The target is the bacterial UPF0235 protein azo3464.

Target sequence: MADWVREAADGSLTLTLHIQPGARQTGFAGLHGEAMKIRLAAPPVDGKANAALCAFLADFCEVPKSAVTLVSGETSRAKRVRVETKTPGLAGRLRALG

Starting minibinder sequence: SPVEIAIRLIEEVIKRSPRPSTRTKRRILEEGAEREGLPDDPEVRRVVLIYLSVSTSKGVSRREFLENALRMMPGNPAVREAYRQ

Here is the predicted structure of the unmutated complex.
Amino acid sequence: MADWVREAADGSLTLTLHIQPGARQTGFAGLHGEAMKIRLAAPPVDGKANAALCAFLADFCEVPKSAVTLVSGETSRAKRVRVETKTPGLAGRLRALG
Amino acid sequence: SPVEIAIRLIEEVIKRSPRPSTRTKRRILEEGAEREGLPDDPEVRRVVLIYLSVSTSKGVSRREFLENALRMMPGNPAVREAYRQ
């Protein structure tokens, strides 16, 4: 069972992602191995793609952008992102995607 | 079908102006599902979440939503029929 969503004791989530920039439309694209694939409508410039990813996740998770932190993979398609949240059920909502 | 009804609710949200935030879209769809008596159905939940996931600052078209839905739910008859239309 691939579990791209990991819950920490403090309620934060860590997401394991595979990123495909240069797409027409941003969105989740289903499981890719142990990761959730996200297509990004952003240029393949690391700073802009990373900013677009964090903005997308903040919007989907309904948290401020400051609550979304790139933990690893700044220059890699394989990324891990932390989401600080107090929203009950968010992990389950994310897991329903994949 | 429940998924067909959910797609119609989504289509109504897509047509709204100004474009609502993701939080507002979720609440509108939850209210619509309750009004329609939609069951707590995994496929209904998934198609709604797929729609919410394709949010952009410019919004999402019906075609763009359905392309994503078909990619993630390829065997669903309501999604296939909506995409064909």

The structures described here, and every gain, loss or lack of change, are computational estimates rather than measurements.

The first variant of the binder is L49->P/L52->M/E67->A. In its third helix, L49 packs against target R93 and L97 and L52 grazes target F60, while E67 in the fourth helix has no steady contact. Predicted affinity falls, and no reliable bound arrangement emerges. Proline in a helix is the natural suspect, since it lacks a backbone hydrogen-bond donor, but the three mutations cannot be separated.

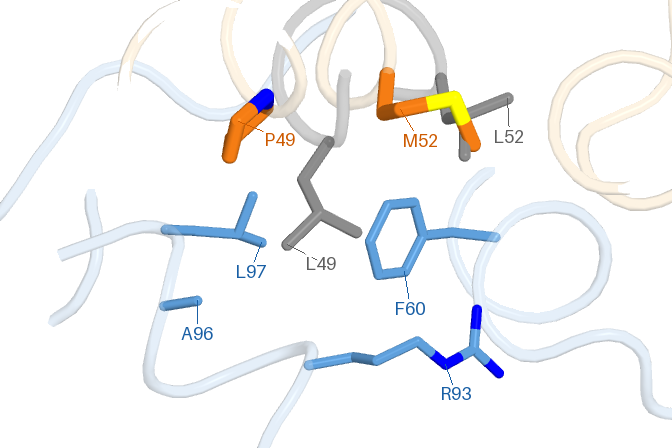
L49->P and L52->M near target F60, R93, A96 and L97, with old side chains in gray, new ones in orange and target residues in blue. Each close-up shows one of several predicted models, with close polar atoms joined by dashes; the text goes by what most predictions agree on, which may be fewer bonds.

R26->N/L49->V/M72->A also starts from the original design. Binder R26, in the second helix, forms a salt bridge with target E62 and lies near target R93. L49 rests on target R93 and L97, and M72, in the fourth helix, on target F28, A29 and L97. The calculation strongly disfavors this variant and cannot place it with confidence. Removing a charge pair while shrinking two hydrophobic side chains probably leaves too little to hold the complex together.

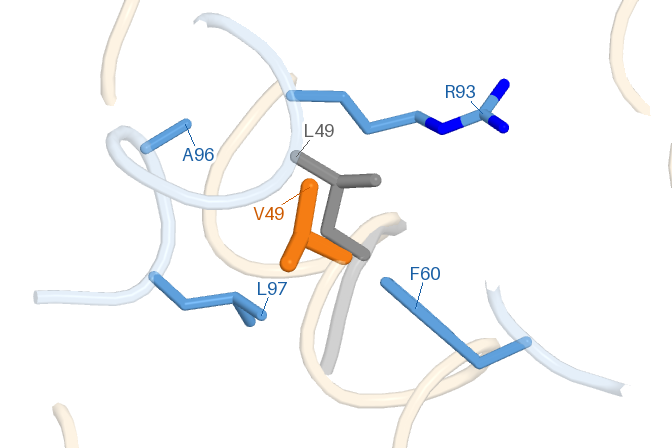
L49->V, laid onto the earlier design's pose, beside target F60, R93, A96 and L97.

R46->V replaces a third-helix arginine that hydrogen bonds to the backbone of target A96. It is expected to be a much weaker binder, with no dependable pose. Valine's side chain is short and cannot donate a hydrogen bond, which suggests that reaching this backbone matters.

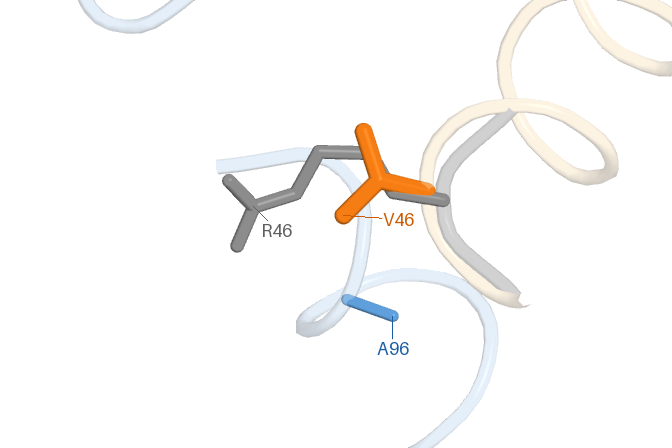
R46->V, laid onto the earlier design's pose, with target A96.

G75->D changes a binder loop residue that has no steady contact with the target. It is computed to be favorable, and this variant becomes the best design so far. The aspartate makes no lasting contact either, so the interface doesn't explain the gain. A less flexible loop is one possibility.

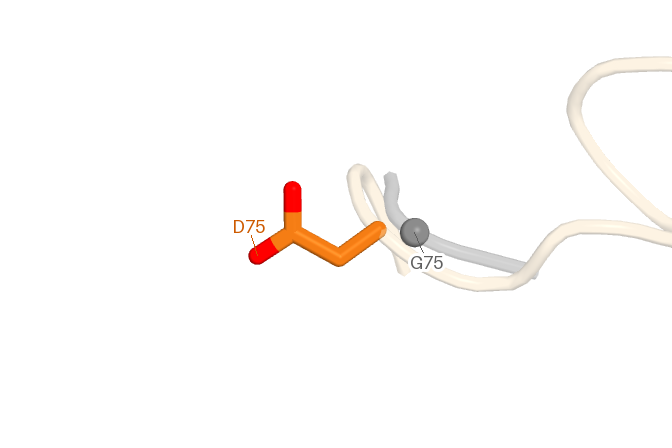
G75->D, with no target residue close enough to draw.

Next is V54->N/V60->A/R71->I. Binder V54, in the third helix, now packs against target Q25, which loop residue V60 also brushes. R71, in the fourth helix, lies against target R39 despite their shared positive charge. Predicted affinity drops. Neither N54 nor A60 holds on to Q25, and I71 only skims target A29 and R39. Binder N68 gains a hydrogen bond to R39, while binder R23 stops packing on target E62. The lost packing may outweigh any relief from repulsion.

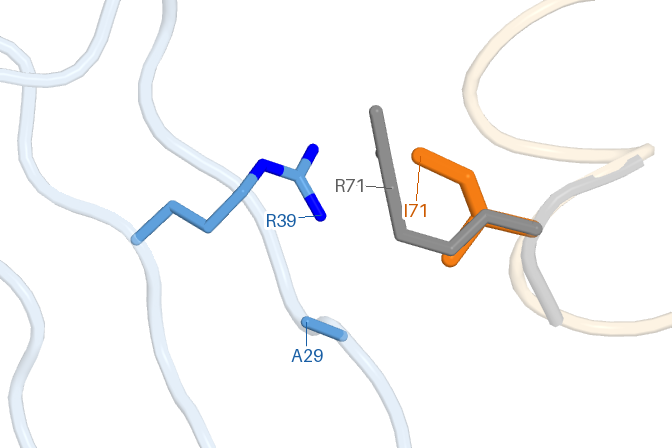
R71->I beside target A29 and R39.

In R45->E/V60->N, both original residues are peripheral: third-helix R45 lightly touches target A96, and V60 lightly touches target Q25. The pair is computed to be highly unfavorable. E45 makes only glancing contact with target R93 and A96, and N60 has no steady partner. Such small contact changes don't account for so large a loss.

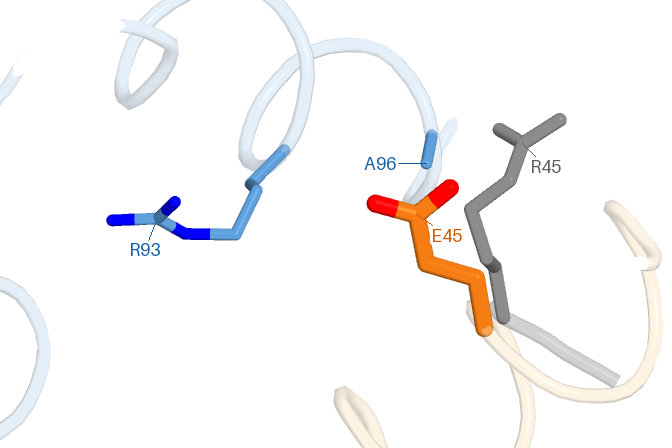
R45->E near target R93 and A96.

R26->L/R46->H/L49->W changes the binder's salt bridge to target E62, its hydrogen bond to the backbone of target A96, and the leucine now nestled against target F60, R93 and L97. Predicted affinity falls sharply, and the binder's placement is uncertain. Leucine carries no charge, histidine has less reach than arginine, and tryptophan may be too bulky, so any of them could contribute.

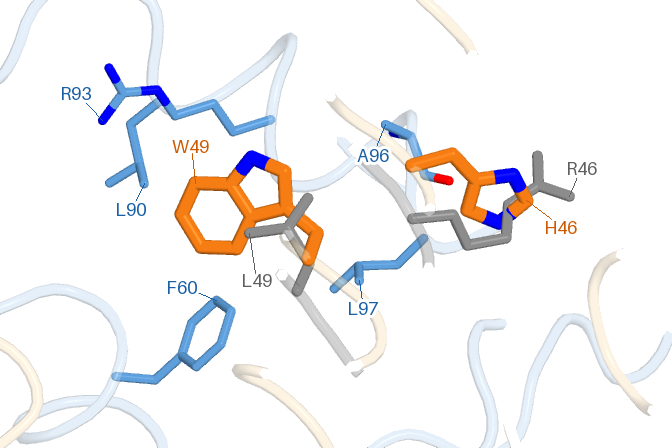
L49->W and R46->H with target F60, L90, R93, A96 and L97.

R19->G/T56->S pairs a loop arginine that has no steady target contact with a third-helix threonine that packs on target Q25. The calculation favors it, making it the best design so far. G19 stays clear of the target, but S56 now sits against target F56 and hydrogen bonds to target D59. Serine keeps the hydroxyl and sheds a methyl group, which may let it settle against this target helix. The glycine could also be helping indirectly.

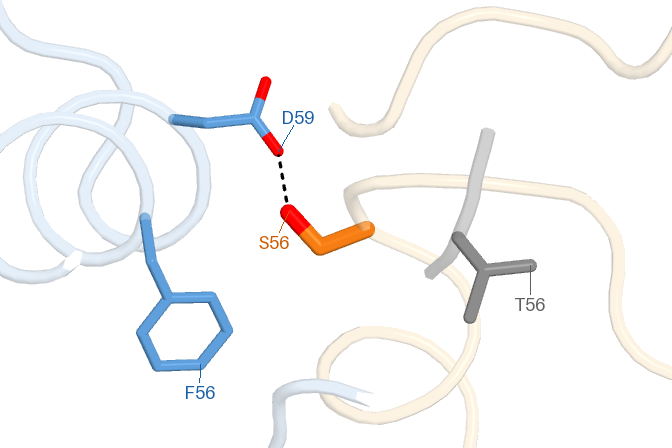
T56->S with target F56 and D59, the old binder laid onto the new pose.

E43->D shortens an acidic side chain in the third helix that has no regular target partner. The result is expected to be a stronger binder and is carried forward along with G75->D and R19->G/T56->S. D43 also lacks a steady contact, so the reason isn't visible at the interface.

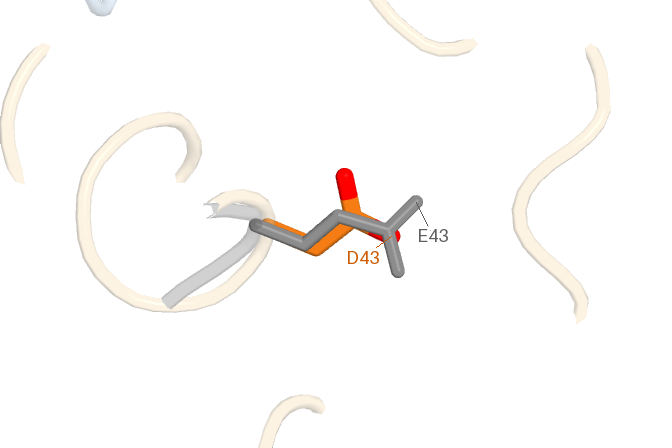
E43->D, with no target residue near enough to show.

L49->Y/E64->K alters the leucine lying against target F60, R93 and L97, plus a fourth-helix glutamate that packs on and hydrogen bonds to target Q25. This combination is heavily disfavored by the calculation. Y49 touches the same residues as leucine did, but K64 gives up Q25 and puts a positive charge near target R24. Binder R23 also loses its salt bridge to target E62, while binder R26 gains packing on target R93 and V54 a backbone hydrogen bond to Q25. The charge reversal is a plausible cause, though tyrosine may fit poorly too.

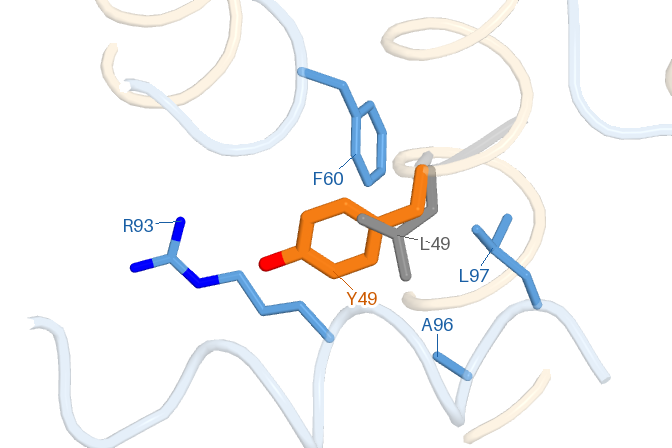
L49->Y among target F60, R93, A96 and L97.

L49->F/S53->A/N68->R changes that leucine again, along with two polar residues. Binder S53, one helical turn away, packs on target F28 and F60 and hydrogen bonds to the F28 backbone. N68, in the fourth helix, hydrogen bonds to target Q25. A far weaker binder is predicted, and no convincing pose is found. Alanine cannot make serine's side-chain hydrogen bond, and both other replacements add bulk, but their shares of the loss are unknown.

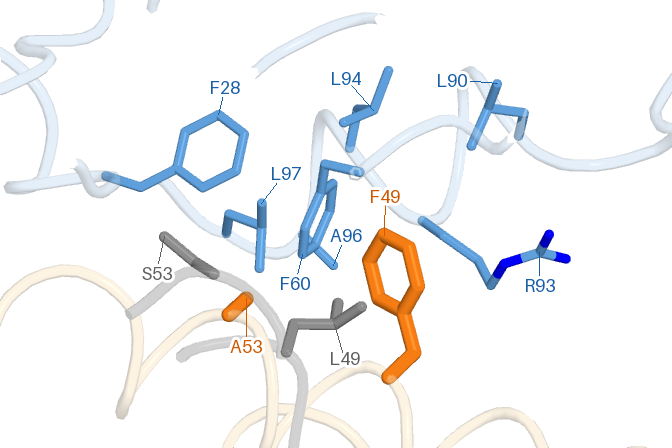
L49->F and S53->A with target F28, F60, L90, R93, L94, A96 and L97.

R71->N on its own removes the binder's positive charge next to target R39. Predicted affinity is essentially unchanged, and the mutation is not kept. N71 makes light contact with target A29 and R39. The apparent repulsion seems to cost little, perhaps because long, flexible side chains can turn their charges toward solvent.

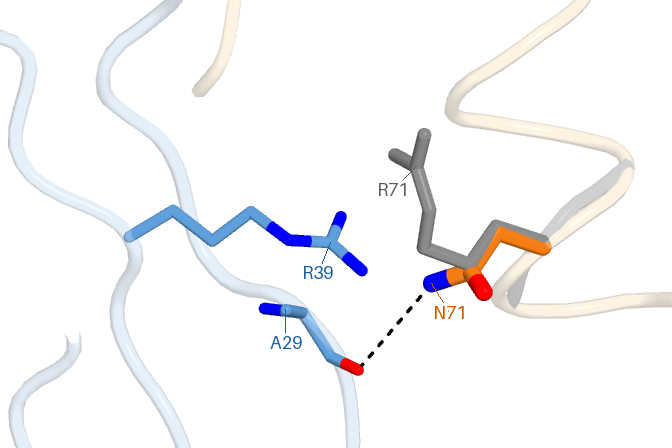
R71->N next to target A29 and R39.

P20->A replaces a binder loop proline with no steady target contact. It is computed to be unfavorable. A20 doesn't engage the target either, and binder L52 loses its packing on target F60. The effect is presumably indirect and may depend on the rest of the binder's sequence.

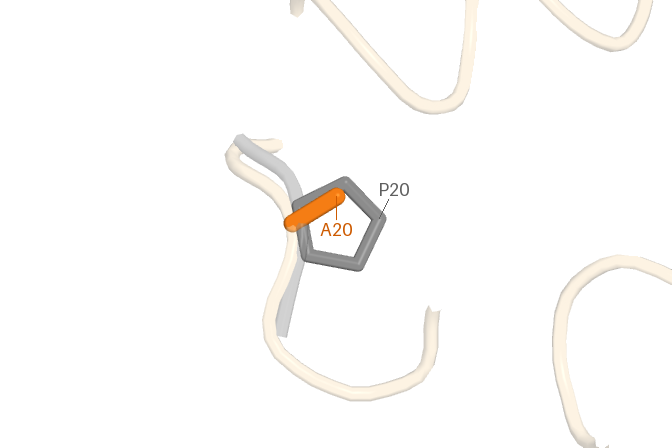
P20->A, with no target residue within drawing range.

R26->E reverses the charge of the binder residue that pairs with target E62 and sits near target R93. Predicted affinity falls steeply. E26 does form a salt bridge with R93, and binder R45, R71 and M72 pick up packing on target A96, A29 and G30, respectively. However, the original bridge is gone, binder T22 loses its hydrogen bond to target D59, and binder L49 and L52 both leave target F60. Switching partners appears to pull the binder away from the D59 and F60 helix.

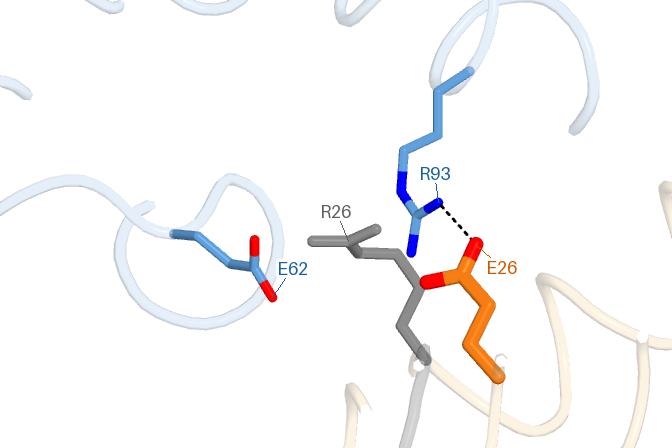
R26->E with target E62 and R93.

L49->V, now tried alone, trims the side chain that contacts target F60, R93 and L97. The calculation disfavors it by a wide margin. V49 touches target R93, A96 and L97 but no longer F60, and binder R26 gains packing on R93. Valine is probably too short to span the patch, and its branching near the backbone suits a helix less well. This isolates a cost that may have contributed to the earlier result with R26->N/L49->V/M72->A.

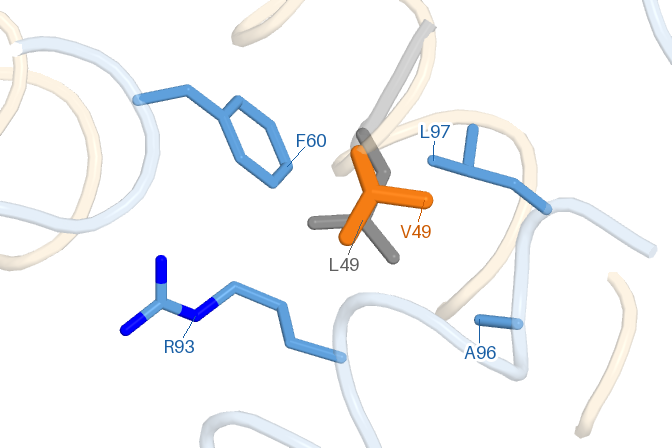
L49->V with target F60, R93, A96 and L97.

T22->L/R26->I makes two second-helix positions hydrophobic. T22 hydrogen bonds to target D59, and R26 pairs with target E62. The variant is expected to bind much more weakly. L22 lies against E62 and I26 just grazes target R93. Binder R23 loses both its packing and its salt bridge with E62, L49 trades target F60 for A96, and R71 gains packing on target R39. Hydrophobic side chains likely make poor substitutes here because they cannot satisfy the target's carboxylates.

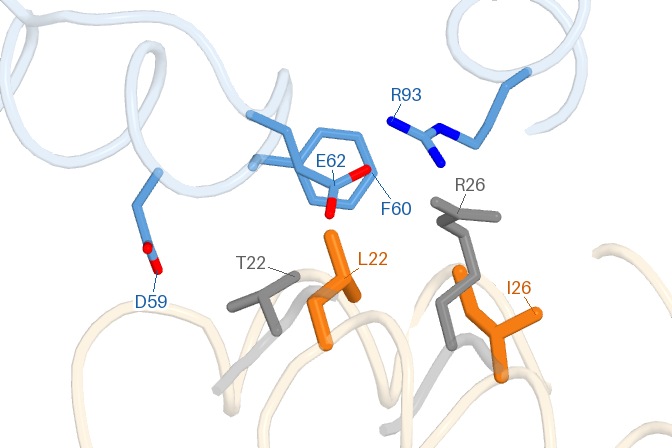
T22->L and R26->I with target D59, F60, E62 and R93.

T22->N/R26->K revisits the same partners of target D59 and E62, this time with a polar and a basic replacement. It is computed to be very unfavorable. N22 keeps the hydrogen bond and K26 the salt bridge, yet binder R23 loses its hold on E62 and L49 slips off target L97. Binder R71 and M72 gain packing on target A29 and G30. Side-chain shape seems to matter as well as charge and polarity, although neither mutation can be blamed individually.

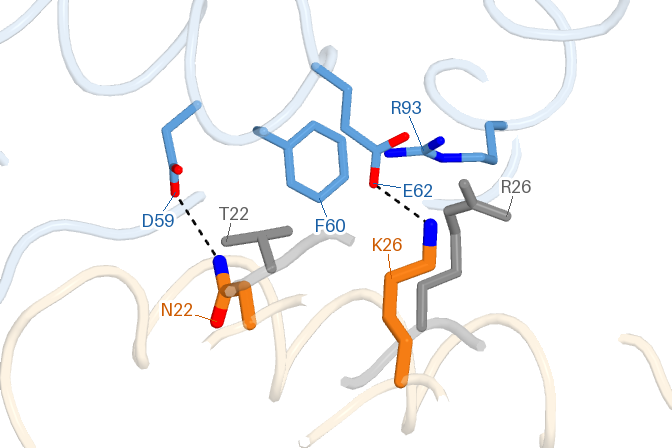
R26->K and T22->N with target D59, F60, E62 and R93.

P20->A/S57->A/G59->P changes three binder loop residues. S57 brushes target T26, while P20 and G59 have no steady contacts. Predicted affinity rises, and all three mutations join the best design so far. A57 still only brushes T26, and A20 and P59 stay off the target. Binder M72 gains packing on target G30, and L52 loses its packing on target F60. Since P20->A alone was disfavored, the gain probably depends on one or both other mutations, perhaps through proline stiffening the loop.

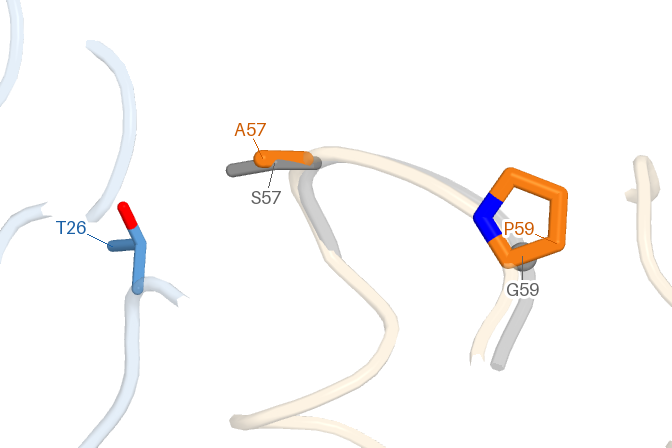
S57->A and G59->P near target T26.

L49->F/E64->Q changes the leucine on target F60, R93 and L97 and the glutamate that packs on and hydrogen bonds to target Q25. Predicted affinity drops a long way, with no trustworthy pose. An aromatic ring may crowd the leucine's site, in keeping with the other aromatic variants, but the loss of the negative charge at binder position 64 could matter too.

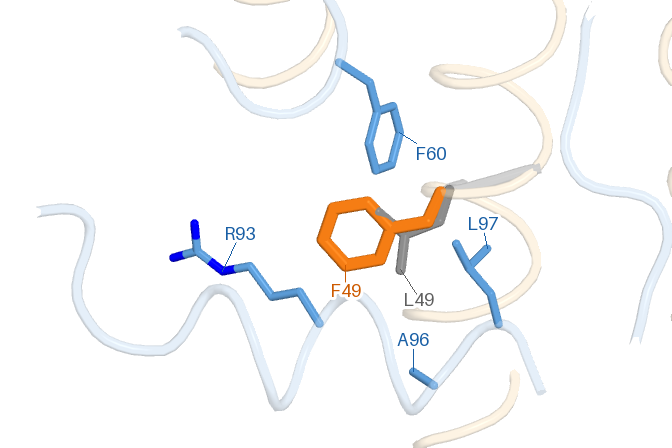
L49->F beside target F60, R93, A96 and L97.

The best design overall carries R19->G/P20->A/E43->D/T56->S/S57->A/G59->P/G75->D. It is expected to be a much stronger binder than the starting design, and its interface is modelled with confidence.

Final sequence: SPVEIAIRLIEEVIKRSPGASTRTKRRILEEGAEREGLPDDPDVRRVVLIYLSVSSAKPVSRREFLENALRMMPDNPAVREAYRQ

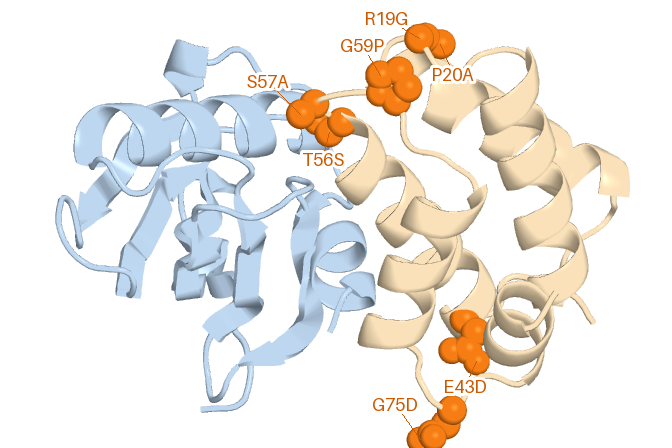
The final complex, with the target in pale blue, the binder in pale orange and the side chains that differ from the start as orange spheres.

The predictions favor a binder that covers the hydrophobic patch around target F28, F60 and L97 with aliphatic side chains of moderate size. Leucine is preferred at binder position 49: every variant replacing it is disfavored, though only valine is tested alone. Beside it, binder M72 covers target F28, A29, G30 and L97, and the small S53 fits against F28 and F60 while bonding to the F28 backbone. Neither of those is changed on its own.

Around that patch, the calculation favors specific polar partners. Binder R23 and R26 pair with target E62, the hydroxyls of T22 and S56 bond to target D59, and R46 reaches the backbone of target A96. Target Q25 takes hydrogen bonds from binder E64 and N68 and packing from V54.

On these predictions, avoid shrinking L49 or making it aromatic, shortening R46, putting acidic or hydrophobic residues in place of R26, or placing a positive charge near target R24. Even conservative swaps at binder positions 22 and 26 are disfavored together, and removing the like charge opposite target R39 brings no computed benefit. The favored variants keep the central contact residues and mostly adjust loops and other positions at the edge of the interface or outside it.